# A nanobody against a DUF4325 domain-containing protein

Target, a DUF4325 domain-containing protein from unclassified Elusimicrobiota (possibly one domain of it): MTSSDGIKTQLKIKDLCGRSTVTRQDGKKVYRVIIKHWDKVDRIEVDFGNLTIASVSFLDEAVGQLALRYTRNEFASKIKLCRITHRDKRLLNDIITSRYRQRRKKNRI

Starting nanobody: QVQLQESGGGLVQAGGSLKLSCTASGLNFKRYAMGWFRQIARKKREFVASIGRSGYITNYLDSVKGRFIISRDDAKNTLYLQMNSLKPEDTAVYYCAAGETGYFVVSESDASYWGQGTQVTVSS

Co-folded model of the target and the binder:
């Protein structure tokens, strides 16, 4: 049972992970929360505020892996990235592109 | 025995504010996702806001986001809803709900425990 209004999740990465330098395991925590909310809410705002370092492995585990599971349209309609640095957004875009390429290869087999 | 008790409801003019509280007993409060639902007269009870364990995940109905702020104080076993910029359409009985250990409450089926409700009436 859901309302006629939409429901938005706000996920603050630093608060979830408890640190500003986030690890690959922290990325897995973020991913699990996103998956759990995916079919129950209309939009998930993933907030990168107050992070000092978000490694490539963190970005991939937290958000990049979604490309293996969901289409571009599904991702764009569900995920909003908030307070992400230009550097981290560029890295994440590269990761997502690579994951969509990987997904196409699996689908041919 | 689990008990959830809401308080802080009342009559307020449109544009005003109220802060609801929900005190919990009989459960390990810090391990529960908590939420607020409301029942507008003659309608189904609808989700308003929820907050996960430790407070780092929040969910809001779109029509209340930016006006309502959910929070929790695990030391006091108390859930709060700060309601600002109230509108007549916010008039409802507000219910506190506790989910399962962990993650979130966004529908009635996610809740294992319910309070008795507190009336909020917003006059124009």
């Amino acid at each position: 049972m859901t309302s006629s209004d939409g429901i938005k999740t706000q996920l603050k990465i630093k608060d979830l992970c408890g640190r500003s330098t986030v690890t690959r395991q922290d990325g897995k925590k973020v991913y699990r929360v996103i998956i759990k909310h995916w079919d129950k809410v209309d939009r998930i705002e993933v907030d990168f505020g107050n992070l000092t370092i978000a490694s490539v492995s963190f970005l991939d585990e937290a958000v990049g892996q979604l490309a293996l599971r969901y289409t571009r349209n599904e991702f764009a309609s569900k995920i909003k990235l908030c307070r992400i640095t230009h550097r981290d957004k560029r890295l994440l875009n590269d990761i997502i592109t690579s994951r969509y390429r990987q997904r196409r290869k699996k689908n041919r087999i | 025995q689990v008990q959830l008790q809401e308080s802080g409801g009342g009559l307020v003019q449109a544009g005003g504010s109220l802060k609801l509280s929900c005190t919990a007993s009989g459960l390990n409060f810090k391990r529960y996702a908590m939420g607020w639902f409301r029942q507008i007269a003659r309608k189904k009870r609808e989700f308003v806001a929820s907050i996960g364990r430790s407070g780092y995940i929040t969910n809001y109905l779109d029509s209340v986001k930016g006006r309502f702020i959910i929070s929790r104080d695990d030391a006091k076993n108390t859930l709060y809803l700060q309601m600002n910029s109230l509108k007549p359409e916010d008039t409802a009985v507000y219910y506190c709900a506790a989910g399962e250990t962990g993650y979130f409450v966004v529908s009635e089926s996610d809740a294992s425990y319910w309070g008795q409700g507190t009336q909020v009436t917003v006059s124009s």

The site spanned target strand residues I7 to K12, the adjacent loop residues D5 and G6, and a helical surface bearing D15, L16, V33, K36, H37 and K40. Nanobody T58, Y60 and D62 formed backbone hydrogen bonds with target Q10, K8 and G6, while CDR2 and CDR3 side chains reached the helices. Both chains are numbered sequentially, without an antibody numbering scheme.

All structures and outcomes described here were computed, and none was measured. Each mutant was built from, and compared with, the reference, the best design up to that point.

## Y56V, Y103F and F104R

This mutant was expected to be a far weaker binder, and no reliable pose emerged. Nanobody Y56 had rested on target D15 and L16, and F104 on K36, H37 and K40, while Y103 only grazed K36. Shrinking one ring and placing a positive charge beside two lysines could each have hurt. The starting design remained the reference.

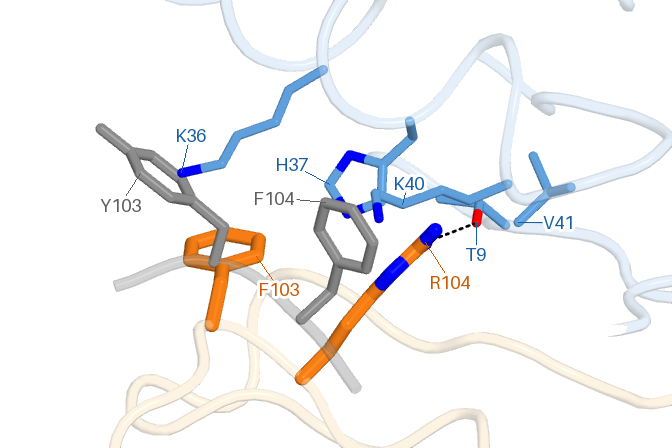
F104R and Y103F near target K36, H37 and K40, with old side chains gray, new ones orange and target residues blue. The close-ups each come from a single predicted structure, whose polar contacts are dashed; the text counts only contacts that most of the models share.

## G55S and Y56F

Predicted affinity increased with these CDR2 replacements, and both were kept. F56 retained the tyrosine's contacts with target D15 and L16, added packing on L11, and formed a backbone hydrogen bond with K12. S55 brushed target D15, and nanobody I57 shifted from target V33 to T9. A ring without a hydroxyl may have settled better against the leucines, although the serine could have contributed.

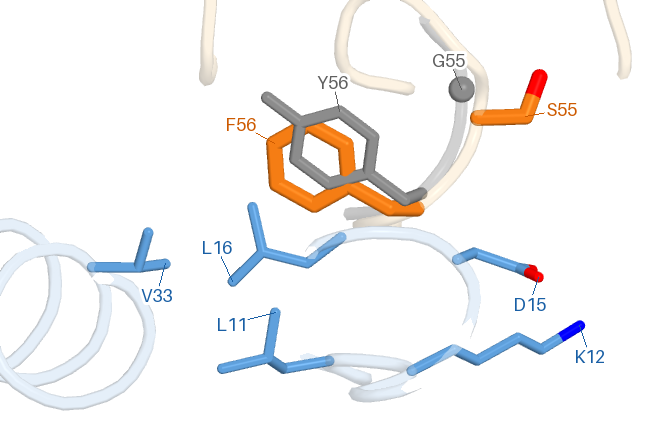
Y56F and G55S near target L11, K12, D15 and L16.

## F104L and D110N

Together these were predicted to destabilize the complex severely, and they were discarded. The ring lying across target K36, H37 and K40 became a smaller aliphatic group, and nanobody D110, only marginally touching K40 in this reference, lost its charge. Without a dependable pose, the responsible replacement could not be identified.

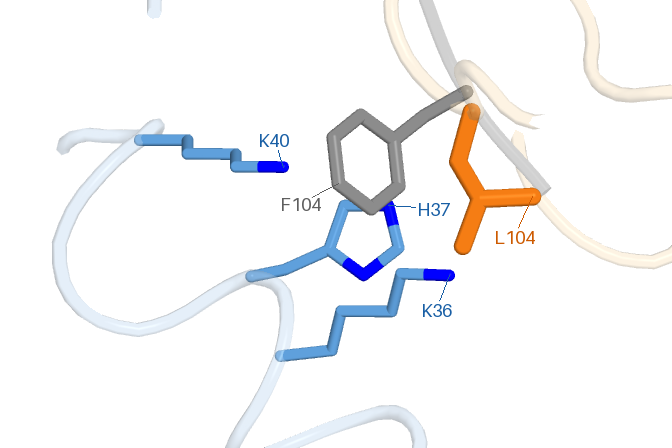
F104L near target K36, H37 and K40.

## I57V and T101N

This pair was predicted to be beneficial and entered the reference. Nanobody I57 had touched target T9 and H37, whereas the shorter valine met L11 and H37, perhaps fitting better between strand and helix. Nanobody Y103 also gained packing on target V33. Position 101 had no persistent contact before or after, so its role was unclear.

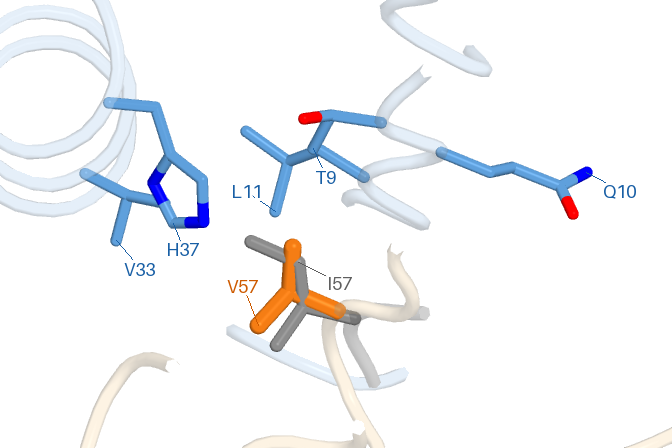
I57V near target T9, L11 and H37.

## F104D, D110T and S112A

Predicted affinity decreased sharply, and the mutant could not be placed with confidence. It gave up both the ring at 104 and the salt bridge that D110 now made with target K40, while S112 had lain outside the interface. Any compensation from the new aspartate was evidently insufficient, and the reference stood.

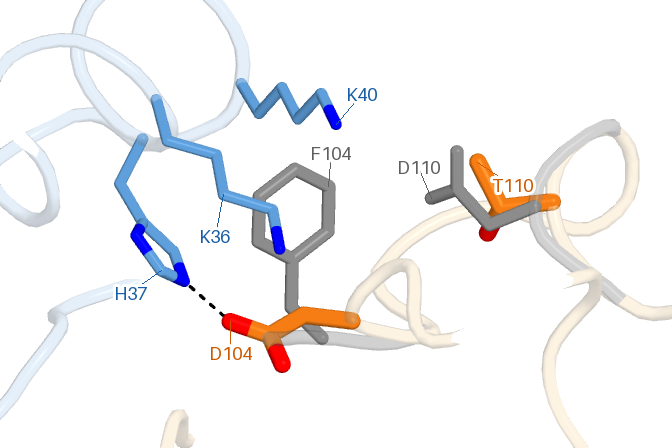
F104D and D110T near target K36, H37 and K40.

## G52S, S54R and F104D

This combination was expected to enhance affinity and became the reference. Where S54 had made no lasting contact, R54 hydrogen-bonded to the backbone of target D15 and L16, as suits a long side chain rich in donors. D104 gave up packing on target K36, stayed against H37 and formed a salt bridge with K40. Nanobody D62 recovered a salt bridge with target K8, while S52 made no steady contact.

F104D had thus appeared in mutants with opposite outcomes. Here it was accompanied by R54 and an intact D110, either of which might explain the difference.

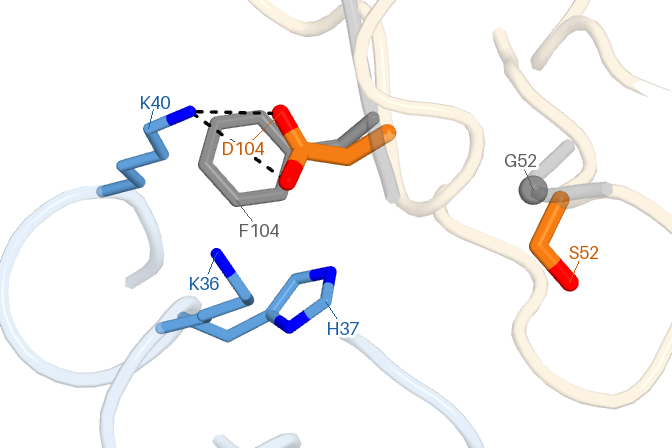
F104D and G52S, with target K36, H37 and K40.

## S55M and D104G

These replacements were predicted to be neutral and were not adopted. Methionine skimmed target D15 just as serine had. Glycine lost the salt bridge with target K40 and most contact with H37, suggesting that the side chain at 104 was dispensable in this setting.

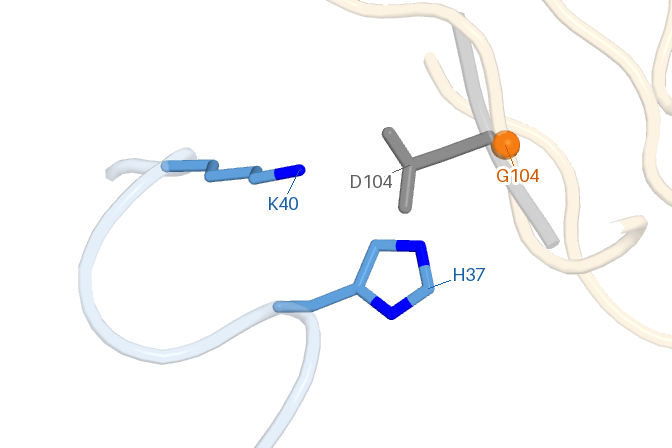
D104G near target H37 and K40.

## K30S, Y103I and V105L

The triple mutant was expected to be a stronger binder, and all three replacements were carried forward. I103 covered target V33 and K36 as tyrosine had, a reasonable setting for an aliphatic group beside a valine and a lysine's hydrocarbon stem. Nanobody V106 gained packing on target I7. Positions 30 and 105 stayed clear of the target, and the gain could not be assigned to one replacement.

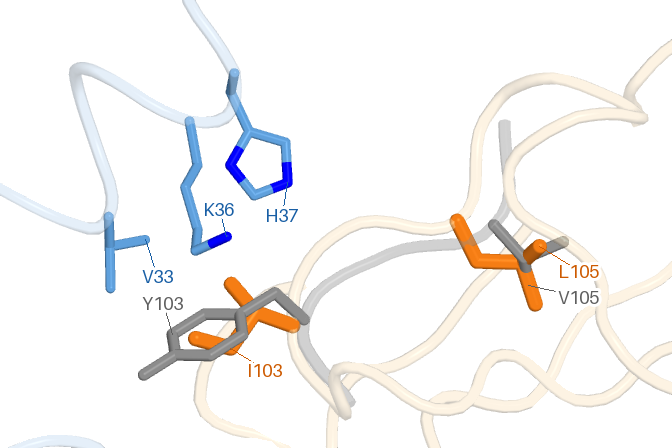
Y103I and V105L near target V33, K36 and H37.

## N59Y and D104S

This pair was predicted to be strongly deleterious, gave no credible pose, and was dropped. Nanobody N59 had packed and hydrogen-bonded against target T9, in the middle of the paired strands. D104S removed the carboxylate facing target K40, but glycine had been tolerated there, so the bulky tyrosine was the likelier cause.

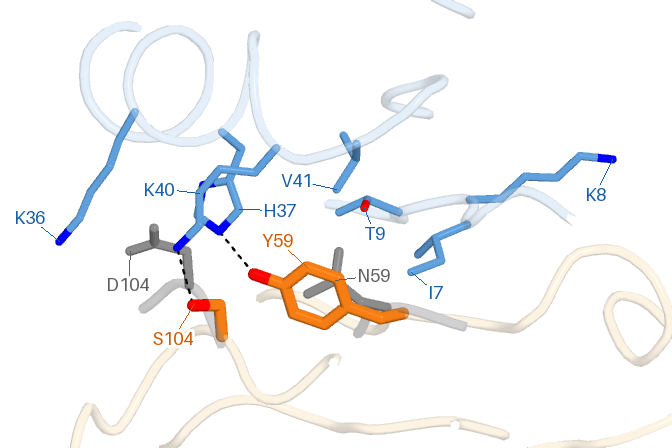
N59Y and D104S near target T9, H37 and K40.

## R54I, S55N and D104V

A large decrease in predicted affinity left the reference unchanged. Isoleucine could not supply the arginine's hydrogen bonds to target D15 and L16, and neither I54 nor N55 held a contact. Nanobody F56 also lost its backbone bond to target K12, and V57 its packing on L11. V104 traded the salt bridge for packing on target K36, H37 and K40, but the loosening of CDR2 probably mattered more.

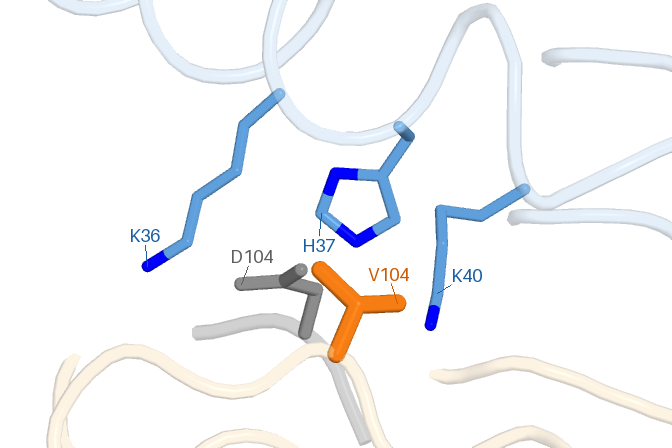
D104V near target K36, H37 and K40.

## R54V and S55Y

These replacements were expected to reduce affinity greatly and were rejected. V54 lost the bonds to the backbone of target D15 and L16, and both new side chains merely grazed D15. Nanobody D104 remained and even added packing on target K36, which strengthened the inference that losing R54 was costly.

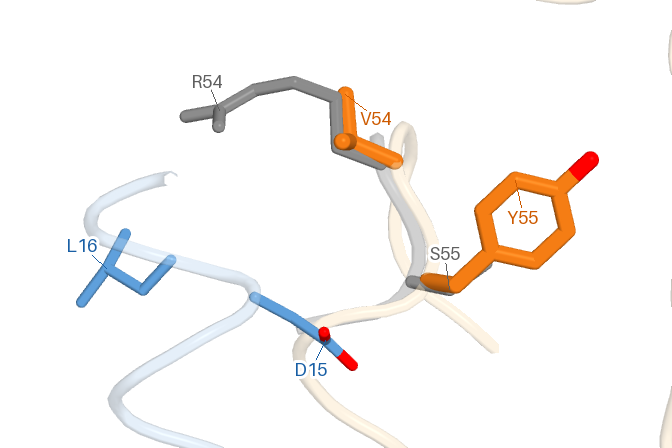
R54V and S55Y near target D15 and L16.

## R54K and F56W

Predicted affinity decreased, and the reference was retained. Lysine preserved the charge at 54 but made no steady contact, suggesting that the arginine's hydrogen-bonding geometry mattered beyond its charge. W56 kept the packing on target D15 and L16 and the backbone bond to K12, although nanobody V57 lost contact with target H37.

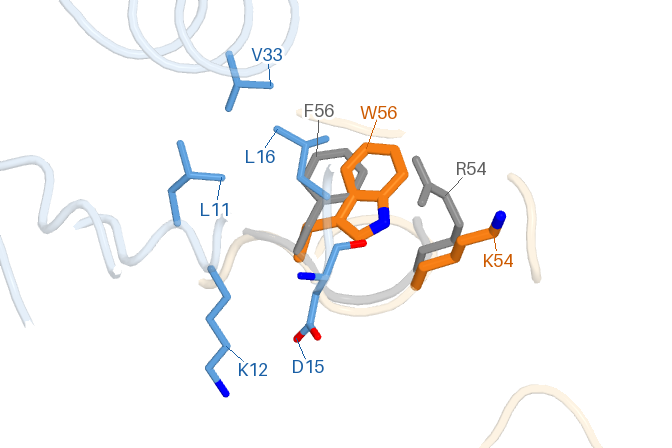
F56W and R54K near target L11, K12, D15 and L16.

## R54G and V57L

This mutant was expected to be a weaker binder and was set aside. Glycine gave up the bonds to target D15 and L16, while leucine added target T9 to its contacts with L11 and H37. CDR3 changed too: D104 exchanged packing on target H37 for a hydrogen bond, I103 left target K36, and D110 lost its salt bridge with target K40.

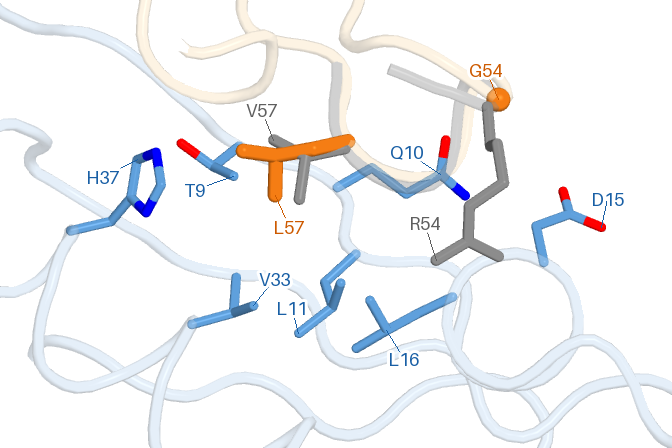
V57L and R54G near target T9, L11, D15, L16 and H37.

## F56N and V106E

These were predicted to destabilize the complex greatly, with no trustworthy pose, and neither was kept. Nanobody F56 had covered target D15 and L16, and V106 had lain against I7 and K40. Both hydrophobic groups became polar, and any attraction between glutamate and target K40 apparently did not compensate.

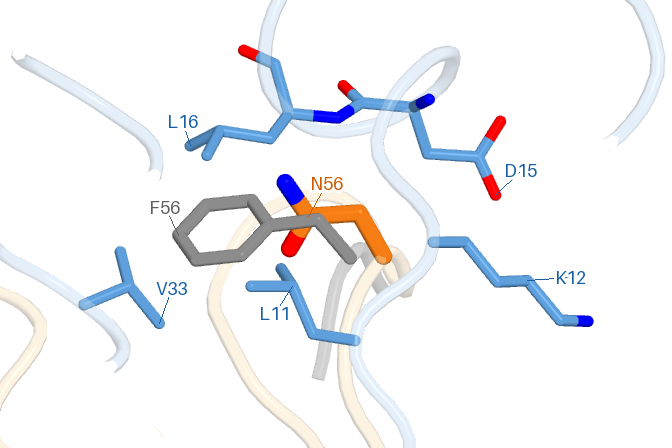
F56N, laid onto the reference pose, near target L11, K12, D15 and L16.

## S55R, D104L and D110Y

Predicted affinity was essentially unchanged, so the reference stayed. Both salt bridges to target K40 disappeared, as did the packing of nanobody V106 against it. L104 instead spread over target K36, H37 and K40, while Y110 just reached K40 and R55 brushed K12 and D15. Packing may have substituted for charge pairing, and neither aspartate appeared essential in this background.

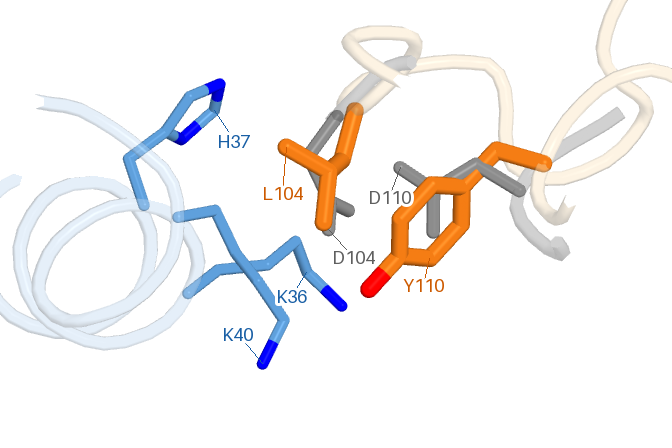
D104L and D110Y near target K36, H37 and K40.

## F56W, T58S and D110R

This set was predicted to be highly deleterious and was not retained. R110 replaced a salt bridge with a like charge close to target K40. W56 and S58 preserved their backbone bonds to target K12 and Q10, and nanobody D104 gained packing on target K36, but R54 lost its bonds to target D15 and L16. Repulsion and a CDR2 disturbed by the larger ring could both have contributed.

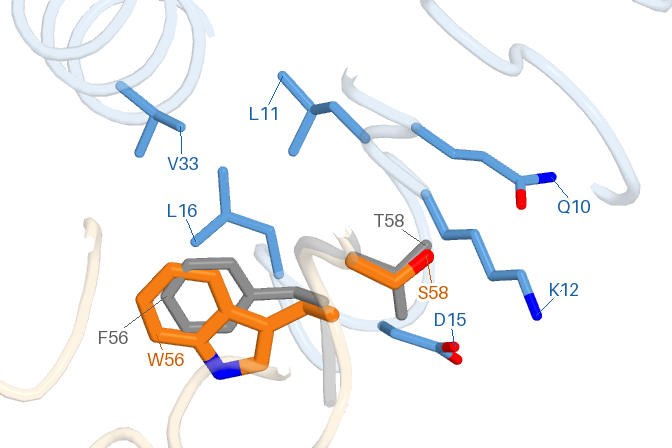
F56W and T58S near target Q10, K12, D15 and L16.

## The resulting design

The best design was the reference established by K30S, Y103I and V105L. It also carried G52S, S54R, G55S, Y56F, I57V, T101N and F104D. Its modelled interface was confident, and it was expected to be a far stronger binder than the starting nanobody.

Final nanobody: QVQLQESGGGLVQAGGSLKLSCTASGLNFSRYAMGWFRQIARKKREFVASISRRSFVTNYLDSVKGRFIISRDDAKNTLYLQMNSLKPEDTAVYYCAAGENGIDLVSESDASYWGQGTQVTVSS

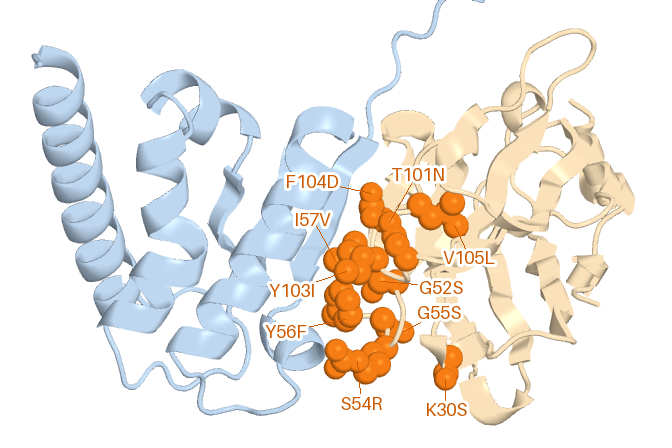
The final complex, with the target pale blue, the nanobody pale orange and side chains differing from the start as orange spheres.

## What the predictions favored

The predictions favored backbone pairing of nanobody positions 56, 58, 60 and 62 with target K12, Q10, K8 and G6, with a compact, polar N59 against target T9. In CDR2 they favored arginine at 54 for the backbone of target D15 and L16, phenylalanine at 56 over those residues, and valine at 57 between target L11 and H37. Every mutant that replaced R54 or F56 fared worse, although each carried other replacements.

In CDR3, the favored arrangement set aliphatic groups at 103 and 106 against target V33, K36, I7 and K40, with aspartates at 104 and 110 pairing with K40. Those charges were negotiable in some backgrounds, and position 55 was also permissive. The combinations to avoid were those with positive charge facing the target lysines, a bulky ring at 59, a small side chain or tryptophan at 56, or a charged group in place of V106.